# Tuning a minibinder against a cyanobacterial nucleotidyltransferase domain

The starting design was an 82-residue minibinder directed at a polymerase beta nucleotidyltransferase domain-containing protein from Cyanophyceae. All structures here were predicted, and every verdict on binding was computed from them rather than measured.

Target sequence: MDSAKCQRLEAVGWKIGTTEEFLELSSISPSLADERMQAYIRTAQQQKQLLAEQMIQRYQRGWEVAREVAEILKREFGADCVVVFGSLLDQQRIHLQSDVDLAVGGLNPKYYFQAVARLQEIDSTFAVDLVEIDNSYLYIKNAIAQGIEL

Starting binder: MRIEELLRELRRALPPDSPELDELIEIVREVMTSRMDRGERARFRRRLRRIAREGFPTDRRAYRLVARLGAALEEELERRDQ

The predicted pose of the binder on its target:
């Protein structure tokens, strides 16, 4: 960038979008203030759409990761069962930083940390949280009971 | 040493006065300096799981580092068992 005019507009623009900034713009140029309000509305709608699309993609990728992790737990670590629980169960609960929550049955306790470390290698944009079914608190067992077995 | 490097990374990732870091250091000392019978191994695993799961509820890097530390400690114990 940019011309000196662009730099000055960018400095002022950081504050455009507040009620006070809108009122100041309205007193100077009413038609410009109306155009700014309409632009804010369009931008907000576009950002909401983009975020929704990113959350859908996060949801789909999270399930792909969960399925890969379940296969690793069964094949490489001898687990008997794997259950997905938590936010992956409901697409509306997913956000861009959502983790993959898995419960495992039949995992030898001495391999727990090796398994957890291995599972983080699948996709660095997800943390894979692994709980052992037999060694979990009751409220976690209730969440697991509502989960989906892989 | 891989364990020492992981502790160094955990020091960088955690607050300076972290009680979790102090306990991780103590766990490492216990594993590296004792025979680690069956009961001591169960206790070490229980303590480390608690730290990993409850000590860093929003810190993905610390969680991963603790998991790697736990894996390295289990490898050391396996090495002693031949």
């Amino acid at each position: 960038m940019d011309s000196a005019k662009c730099q000055r507009l960018e400095a002022v623009g950081w504050k455009i979008g507040t009620t006070e900034e809108f009122l100041e713009l309205s007193s100077i140029s009413p038609s410009l203030a109306d155009e700014r309000m309409q632009a804010y509305i369009r931008t907000a709608q576009q950002q909401k759409q983009l975020l929704a699309e990113q959350m859908i993609q996060r949801y789909q990728r999270g399930w792909e990761v969960a399925r890969e992790v379940a296969e690793i737990l069964k094949r490489e670590f001898g687990a008997d069962c794997v259950v997905v629980f938590g936010s992956l169960l409901d697409q509306q609960r997913i956000h861009l930083q959502s983790d993959v929550d898995l419960a495992v049955g039949g995992l030898n306790p001495k391999y727990y940390f090796q398994a957890v470390a291995r599972l983080q290698e699948i996709d660095s944009t997800f943390a894979v949280d692994l709980v052992e079914i037999d060694n979990s608190y009751l409220y976690i067992k209730n969440a697991i009971a509502q989960g989906i077995e892989l | 040493m891989r364990i020492e490097e992981l502790l160094r990374e955990l020091r960088r990732a955690l607050p300076p006065d972290s009680p979790e870091l102090d306990e991780l250091i103590e766990i490492v000392r216990e594993v590296m300096t004792s025979r680690m019978d069956r009961g001591e191994r169960a206790r070490f695993r229980r303590r480390l799981r608690r730290i990993a799961r409850e000590g860093f509820p929003t810190d993905r890097r610390a969680y991963r580092l603790v998991a790697r530390l736990g894996a390295a400690l289990e490898e050391e114990l396996e090495r002693r068992d031949q």

The binder docked through its third and fourth helices. On helix 3, R45, L48 and R49 rested against target K110, Y112 and F113, and R49 formed a salt bridge with target E132. On helix 4, Y63, R64, A67 and A71 lined the target helix carrying Q114, V116, A117 and Q120. Binder R60 reached the loop residues D99 and A127 of the target, while binder E74 lay against target K110.

Each mutant was built from, and compared with, the best design so far, called the reference.

## 1. T58→G + Y63→K

In silico, T58→G + Y63→K raised affinity for the target. Binder Y63 had packed on target V116 and Q120 and hydrogen-bonded to the V128 backbone, whereas lysine only grazed Q120 and A127. Loop position 58 made no stable contact before or after. Elsewhere, binder E78 gained a salt bridge to target K110, but binder R60 lost its bridge to D99 and R64 lost hydrogen bonds to the target backbone. These mixed changes did not clearly explain the gain. Both mutations entered the reference.

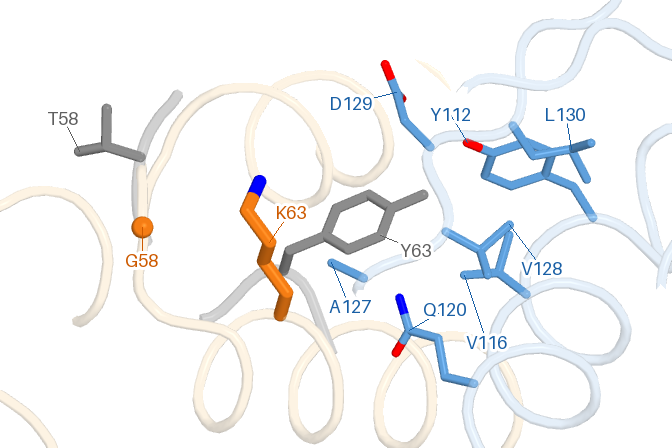
Y63→K and T58→G with target V116, Q120, A127 and D129, showing old side chains in gray, new ones in orange and target residues in blue. Here and below, any dashes link polar atoms that lie close in one sampled model; only those that persist from model to model count as bonds in the text.

## 2. R60→G + A67→L

When R60→G + A67→L was present, the predicted hold on the target loosened sharply. Binder R60 had packed along the target's T125–A127 loop and hydrogen-bonded to its backbone, and glycine kept none of this. Leucine at 67 touched target V116 but lost alanine's contact with A117. Lost loop contact or extra bulk could have been responsible.

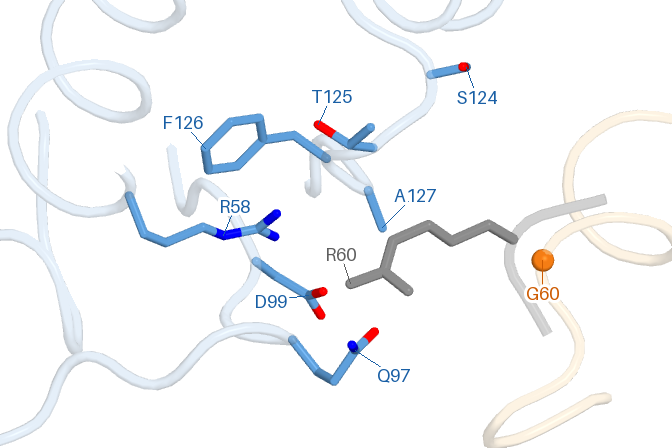
R60→G beside target T125, F126 and A127.

## 3. R53→K + E74→M

The R53→K + E74→M mutant, modelled with the target, appeared a much weaker binder. In the reference, R53 on helix 3 formed a salt bridge with target D129, and E74 on helix 4 leaned on target K110. Lysine preserved the charge at 53 and methionine removed it at 74, but the mutant could not be docked reliably, so its contacts were unknown.

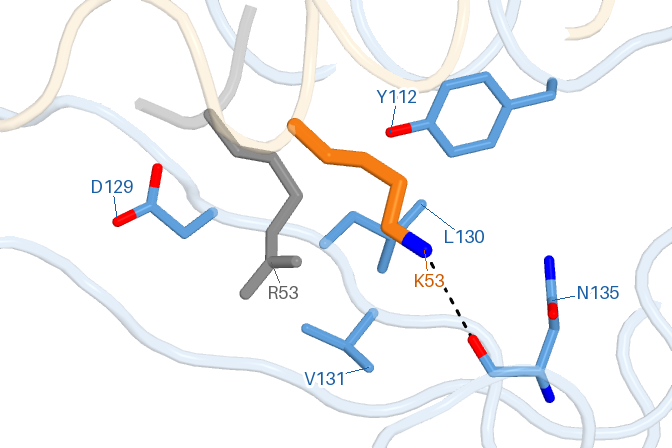
R53→K near target D129 and V131.

## 4. R60→Y + E74→K

For R60→Y + E74→K, computed affinity was far worse. An aromatic ring replaced the flexible binder arginine along the target's T125–A127 loop, and a positive charge replaced the acid beside target K110. Repulsion there was plausible, though no trustworthy pose emerged to support it.

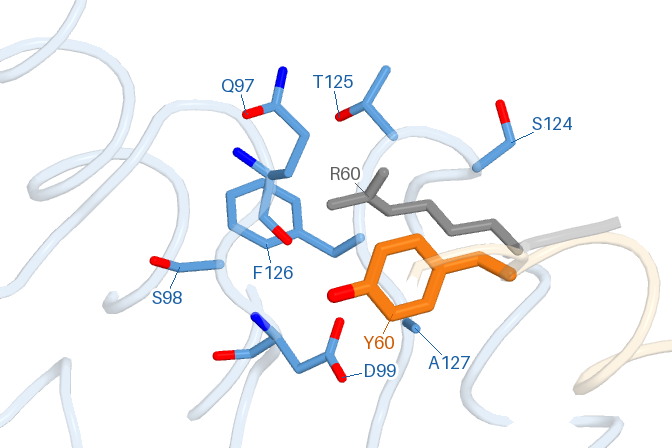
R60→Y, laid onto the reference pose, near target T125, F126 and A127.

## 5. R60→P

Putting R60→P into the binder made predicted affinity fall steeply. Proline, near the start of helix 4, made no lasting target contact, so arginine's packing and hydrogen bond to the backbone of target T125 disappeared. In this pose, the short ring apparently could not reach the loop.

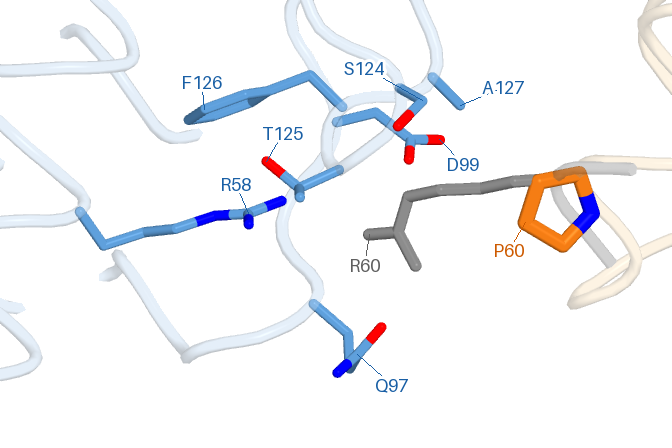
R60→P beside target S124, T125, F126 and A127.

## 6. R53→F + E78→Q

With R53→F + E78→Q, the modelled binder held the target less firmly. Phenylalanine traded the salt bridge to target D129 for packing on V131. Glutamine gave up the bridge to target K110 and only brushed K110, Y111 and Q114. Binder K63 picked up D129, but this and the new packing seemingly failed to compensate.

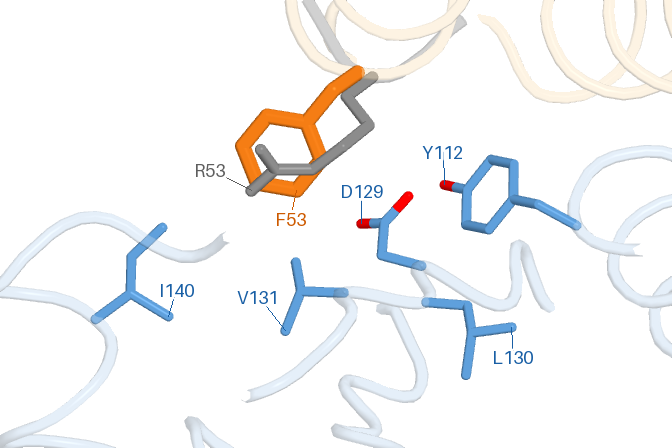
R53→F near target Y112, D129 and V131.

## 7. A71→D

In silico, A71→D lowered affinity greatly. Both alanine and aspartate at this helix 4 position packed on target F113 and Q114, so the contacts alone did not explain the drop. A likely cost was stripping water from a carboxylate beside an aromatic ring, with no positive partner in return.

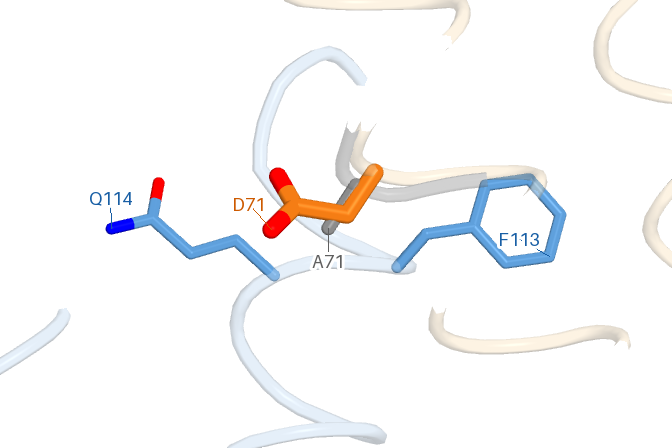
A71→D against target F113 and Q114.

## 8. R68→Y + A71→F

Once R68→Y + A71→F was in place, the predicted grip slackened considerably. Tyrosine packed on target A117, which arginine had only skimmed, and phenylalanine kept alanine's contacts with target F113 and Q114. Although binder K63 gained a bridge to target D129, binder R53 lost its own, and binder R45 and E74 came off target K110. The added rings may have wedged the surfaces apart.

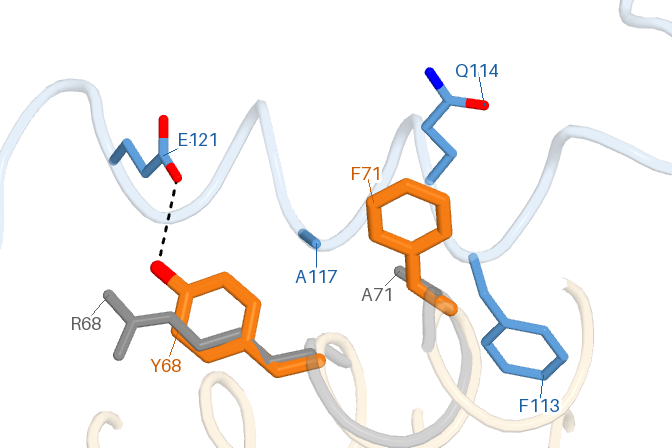
A71→F and R68→Y with target F113, Q114, A117 and E121.

## 9. A67→R

Modelled in complex, the A67→R mutant seemed a far weaker binder. Alanine had sat directly on target V116 and A117, and with arginine no convincing binding mode was found. Together with the leucine-bearing mutant, this suggested that these nonpolar residues left little room for a larger side chain.

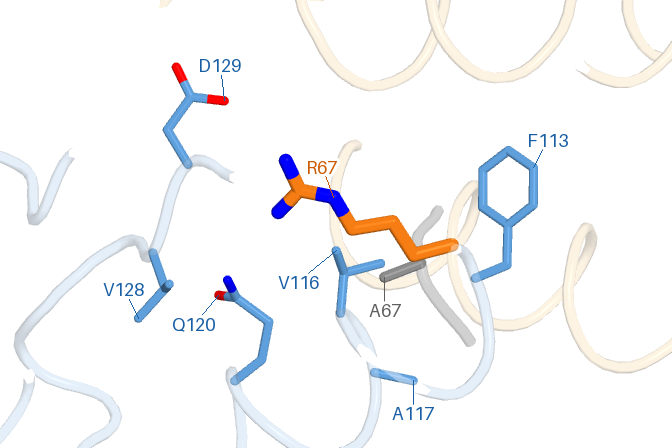
A67→R near target F113, V116, A117 and Q120.

## 10. L48→H + R53→I

The calculation for L48→H + R53→I returned much poorer affinity. Histidine still packed on target F113, but offered a more polar surface than leucine. Isoleucine surrendered the salt bridge to target D129 for glancing contact with Y112, L130 and V131. Binder K63 again took up D129 without rescuing the result, and either mutation could have done the damage.

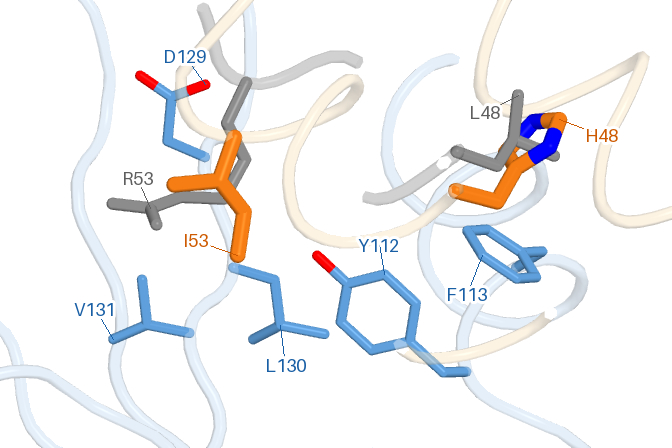
R53→I and L48→H with target Y112, F113, D129 and V131.

## 11. E74→R

When E74→R went into the binder, predicted affinity dropped heavily. Glutamate had packed on target K110, while arginine hardly reached it. Binder R45 also left K110, binder A71 left target Q114, and K63 replaced R53 as the partner of target D129. This single mutation suggested that an acid suited the neighbourhood of K110 better than another positive charge.

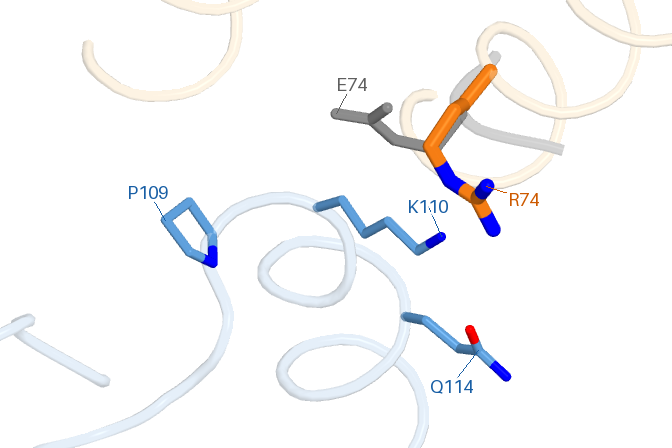
E74→R near target P109, K110 and Q114.

## 12. R53→K + E74→K

With R53→K + E74→K, the binder was expected to hold the target far less firmly. No dependable pose showed what became of the contacts from binder 53 to target D129 and from 74 to K110. The loss fitted the other mutants lacking E74, though R53→K may have contributed.

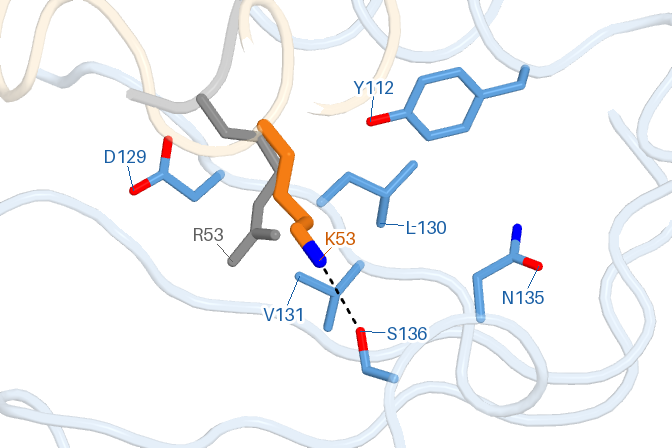
R53→K near target Y112, D129 and V131.

## 13. E75→A

In silico, E75→A left affinity about the same. This helix 4 glutamate had only fleeting contact with target Q114, and alanine had no steady partner. Unlike its neighbour E74, it seemed peripheral to the interface. The mutation was not kept.

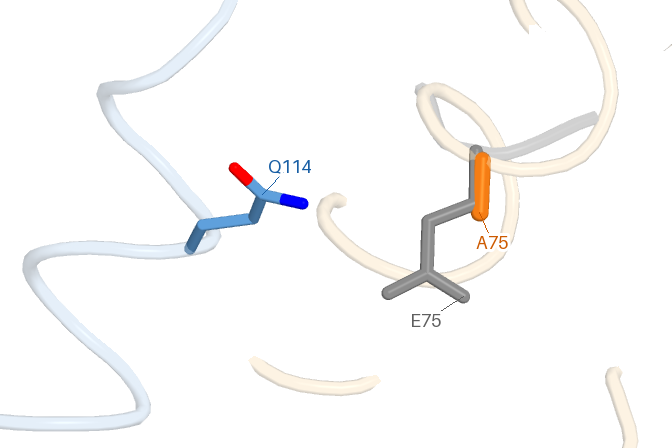
E75→A beside target Q114.

## 14. R45→K

When R45→K was present, the computed hold weakened drastically. Arginine on helix 3 had packed on target K110, whereas lysine merely grazed F113. Binder E74 and E78 lost K110 too, and binder R53 moved from target D129 to V131 as K63 took over D129. Since the charge was unchanged, arginine's reach or flat guanidinium group probably mattered.

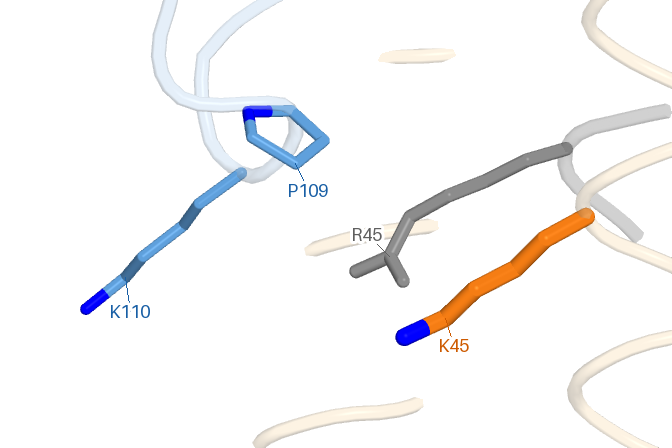
R45→K near target P109 and K110.

## 15. A67→G

The modelled A67→G mutant appeared a stronger binder. Where alanine had packed on target V116 and A117, glycine lightly touched those residues, F113 and Q114, and the pose shifted. The backbone of binder G58 gained a hydrogen bond to target D99, R60 gained one to the target Q120 backbone, and R53 packed on target V131. Binder R45 left target K110, and R60 moved away from the like-charged target R58.

Glycine usually destabilizes a helix, but removing the methyl group may have let this one settle more favourably. A67→G joined the reference.

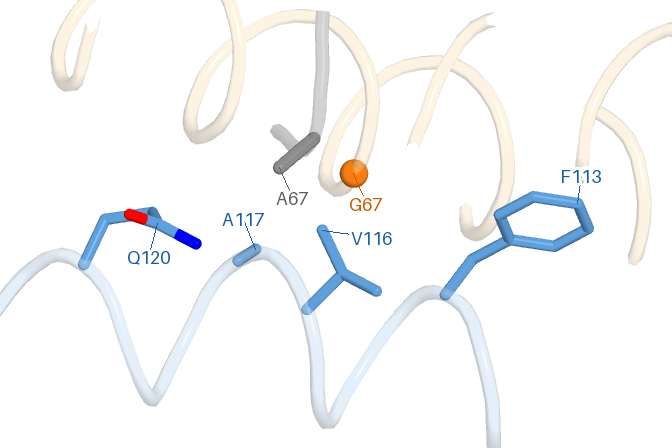
A67→G facing target F113, V116, A117 and Q120.

## 16. L48→F + A71→R

For L48→F + A71→R, predicted affinity was much reduced. Binder L48 had rested on target F113 and A71 on Q114, and after both were enlarged the complex could not be placed with confidence. Crowding was a reasonable guess, consistent with the earlier replacements at 71.

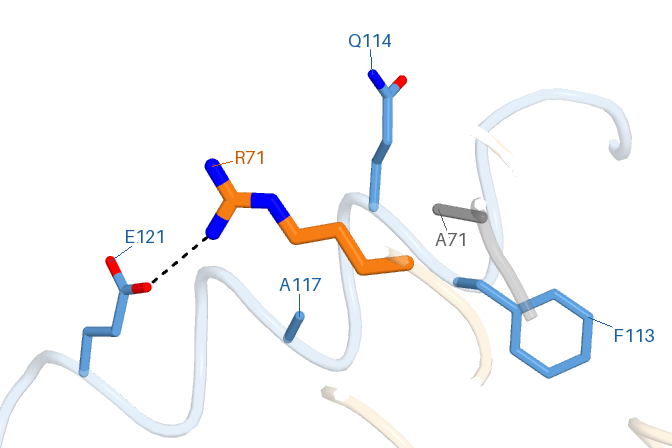
A71→R near target F113, Q114 and A117.

## 17. R49→Q + G58→A

Introducing R49→Q + G58→A made computed affinity fall. Glutamine on helix 3 kept the packing on target Y112 and F113, but exchanged the E132 salt bridge for a hydrogen bond and lost the bond to the P109 backbone. Alanine at 58 retained the backbone hydrogen bond to target D99, though it may have restricted the loop. The loss could not be assigned to either mutation.

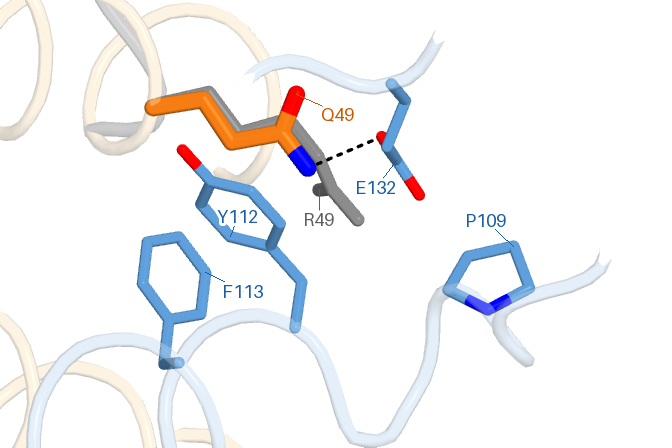
R49→Q with target P109, Y112, F113 and E132.

## 18. R49→A + R60→P

With R49→A + R60→P, the binder was predicted to hold the target more firmly. Alanine still packed on target Y112 and F113 while giving up P109 and E132, so that salt bridge was evidently dispensable here. Proline lost arginine's hydrogen bonds to the target backbone but packed on S124, F126 and A127.

In mutant 5, the same proline had found no partner. The shift that came with G67 may have brought the loop within reach, and proline is often comfortable near a helix start, although R49→A could also have driven the gain. Both mutations were carried forward.

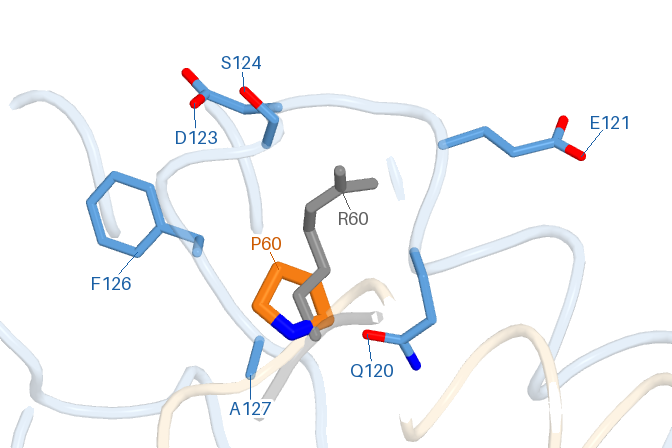
R60→P against target S124, F126 and A127.

## 19. L48→M

In silico, L48→M made little difference to affinity. Methionine packed on target F113 as leucine had, and binder E74 gained contact with that ring. The site seemed to accept either medium-sized nonpolar side chain, and the reference kept leucine.

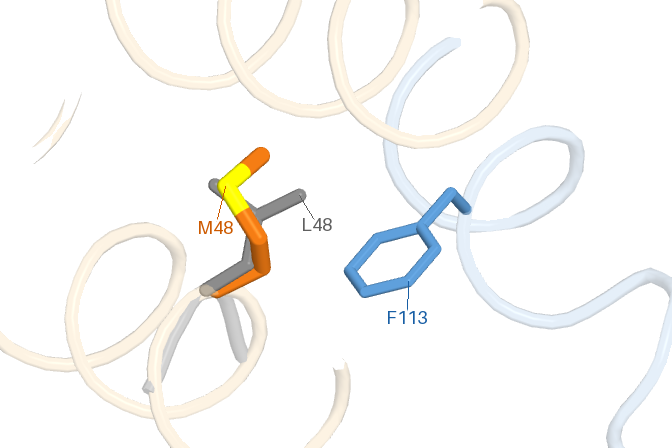
L48→M against target F113.

## What this target wants from a binder

The best design was mutant 18, carrying R49→A + T58→G + R60→P + Y63→K + A67→G. It had a confidently modelled interface and was predicted to bind far better than the start.

Final binder: MRIEELLRELRRALPPDSPELDELIEIVREVMTSRMDRGERARFRRRLARIAREGFPGDPRAKRLVGRLGAALEEELERRDQ

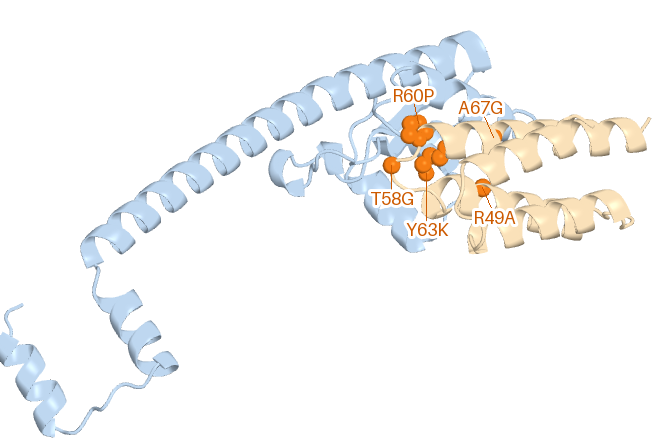
The final complex, with the target in pale blue, the binder in pale orange and side chains that differ from the start as orange spheres.

The predictions favored a close fit against the target helix running from Y112 to E121. Binder R45, L48 and A49 covered target F113, with arginine preferred over lysine at 45 and leucine or methionine serving at 48. On helix 4, small residues did best: glycine at 67, opposite target V116 and A117, and alanine at 71, against Q114. At the target's loops, binder G58 offered a backbone hydrogen bond to D99, and P60 packed on S124, F126 and A127, though proline succeeded only alongside G67 and A49.

Around this centre, the favored design paired opposite charges: binder K63 with target D129, R68 with E121, and E78 with K110. Binder R64 packed on target A117 and Q120, and R53 on V131. Every mutant that replaced R53 fared worse, but each carried a second mutation.

The predictions argued against bulk or charge at binder 67 and 71, and against replacing E74, most clearly with a positive residue. They also cautioned against treating a new salt bridge as proof of progress, or judging a side chain apart from the pose in which it sits.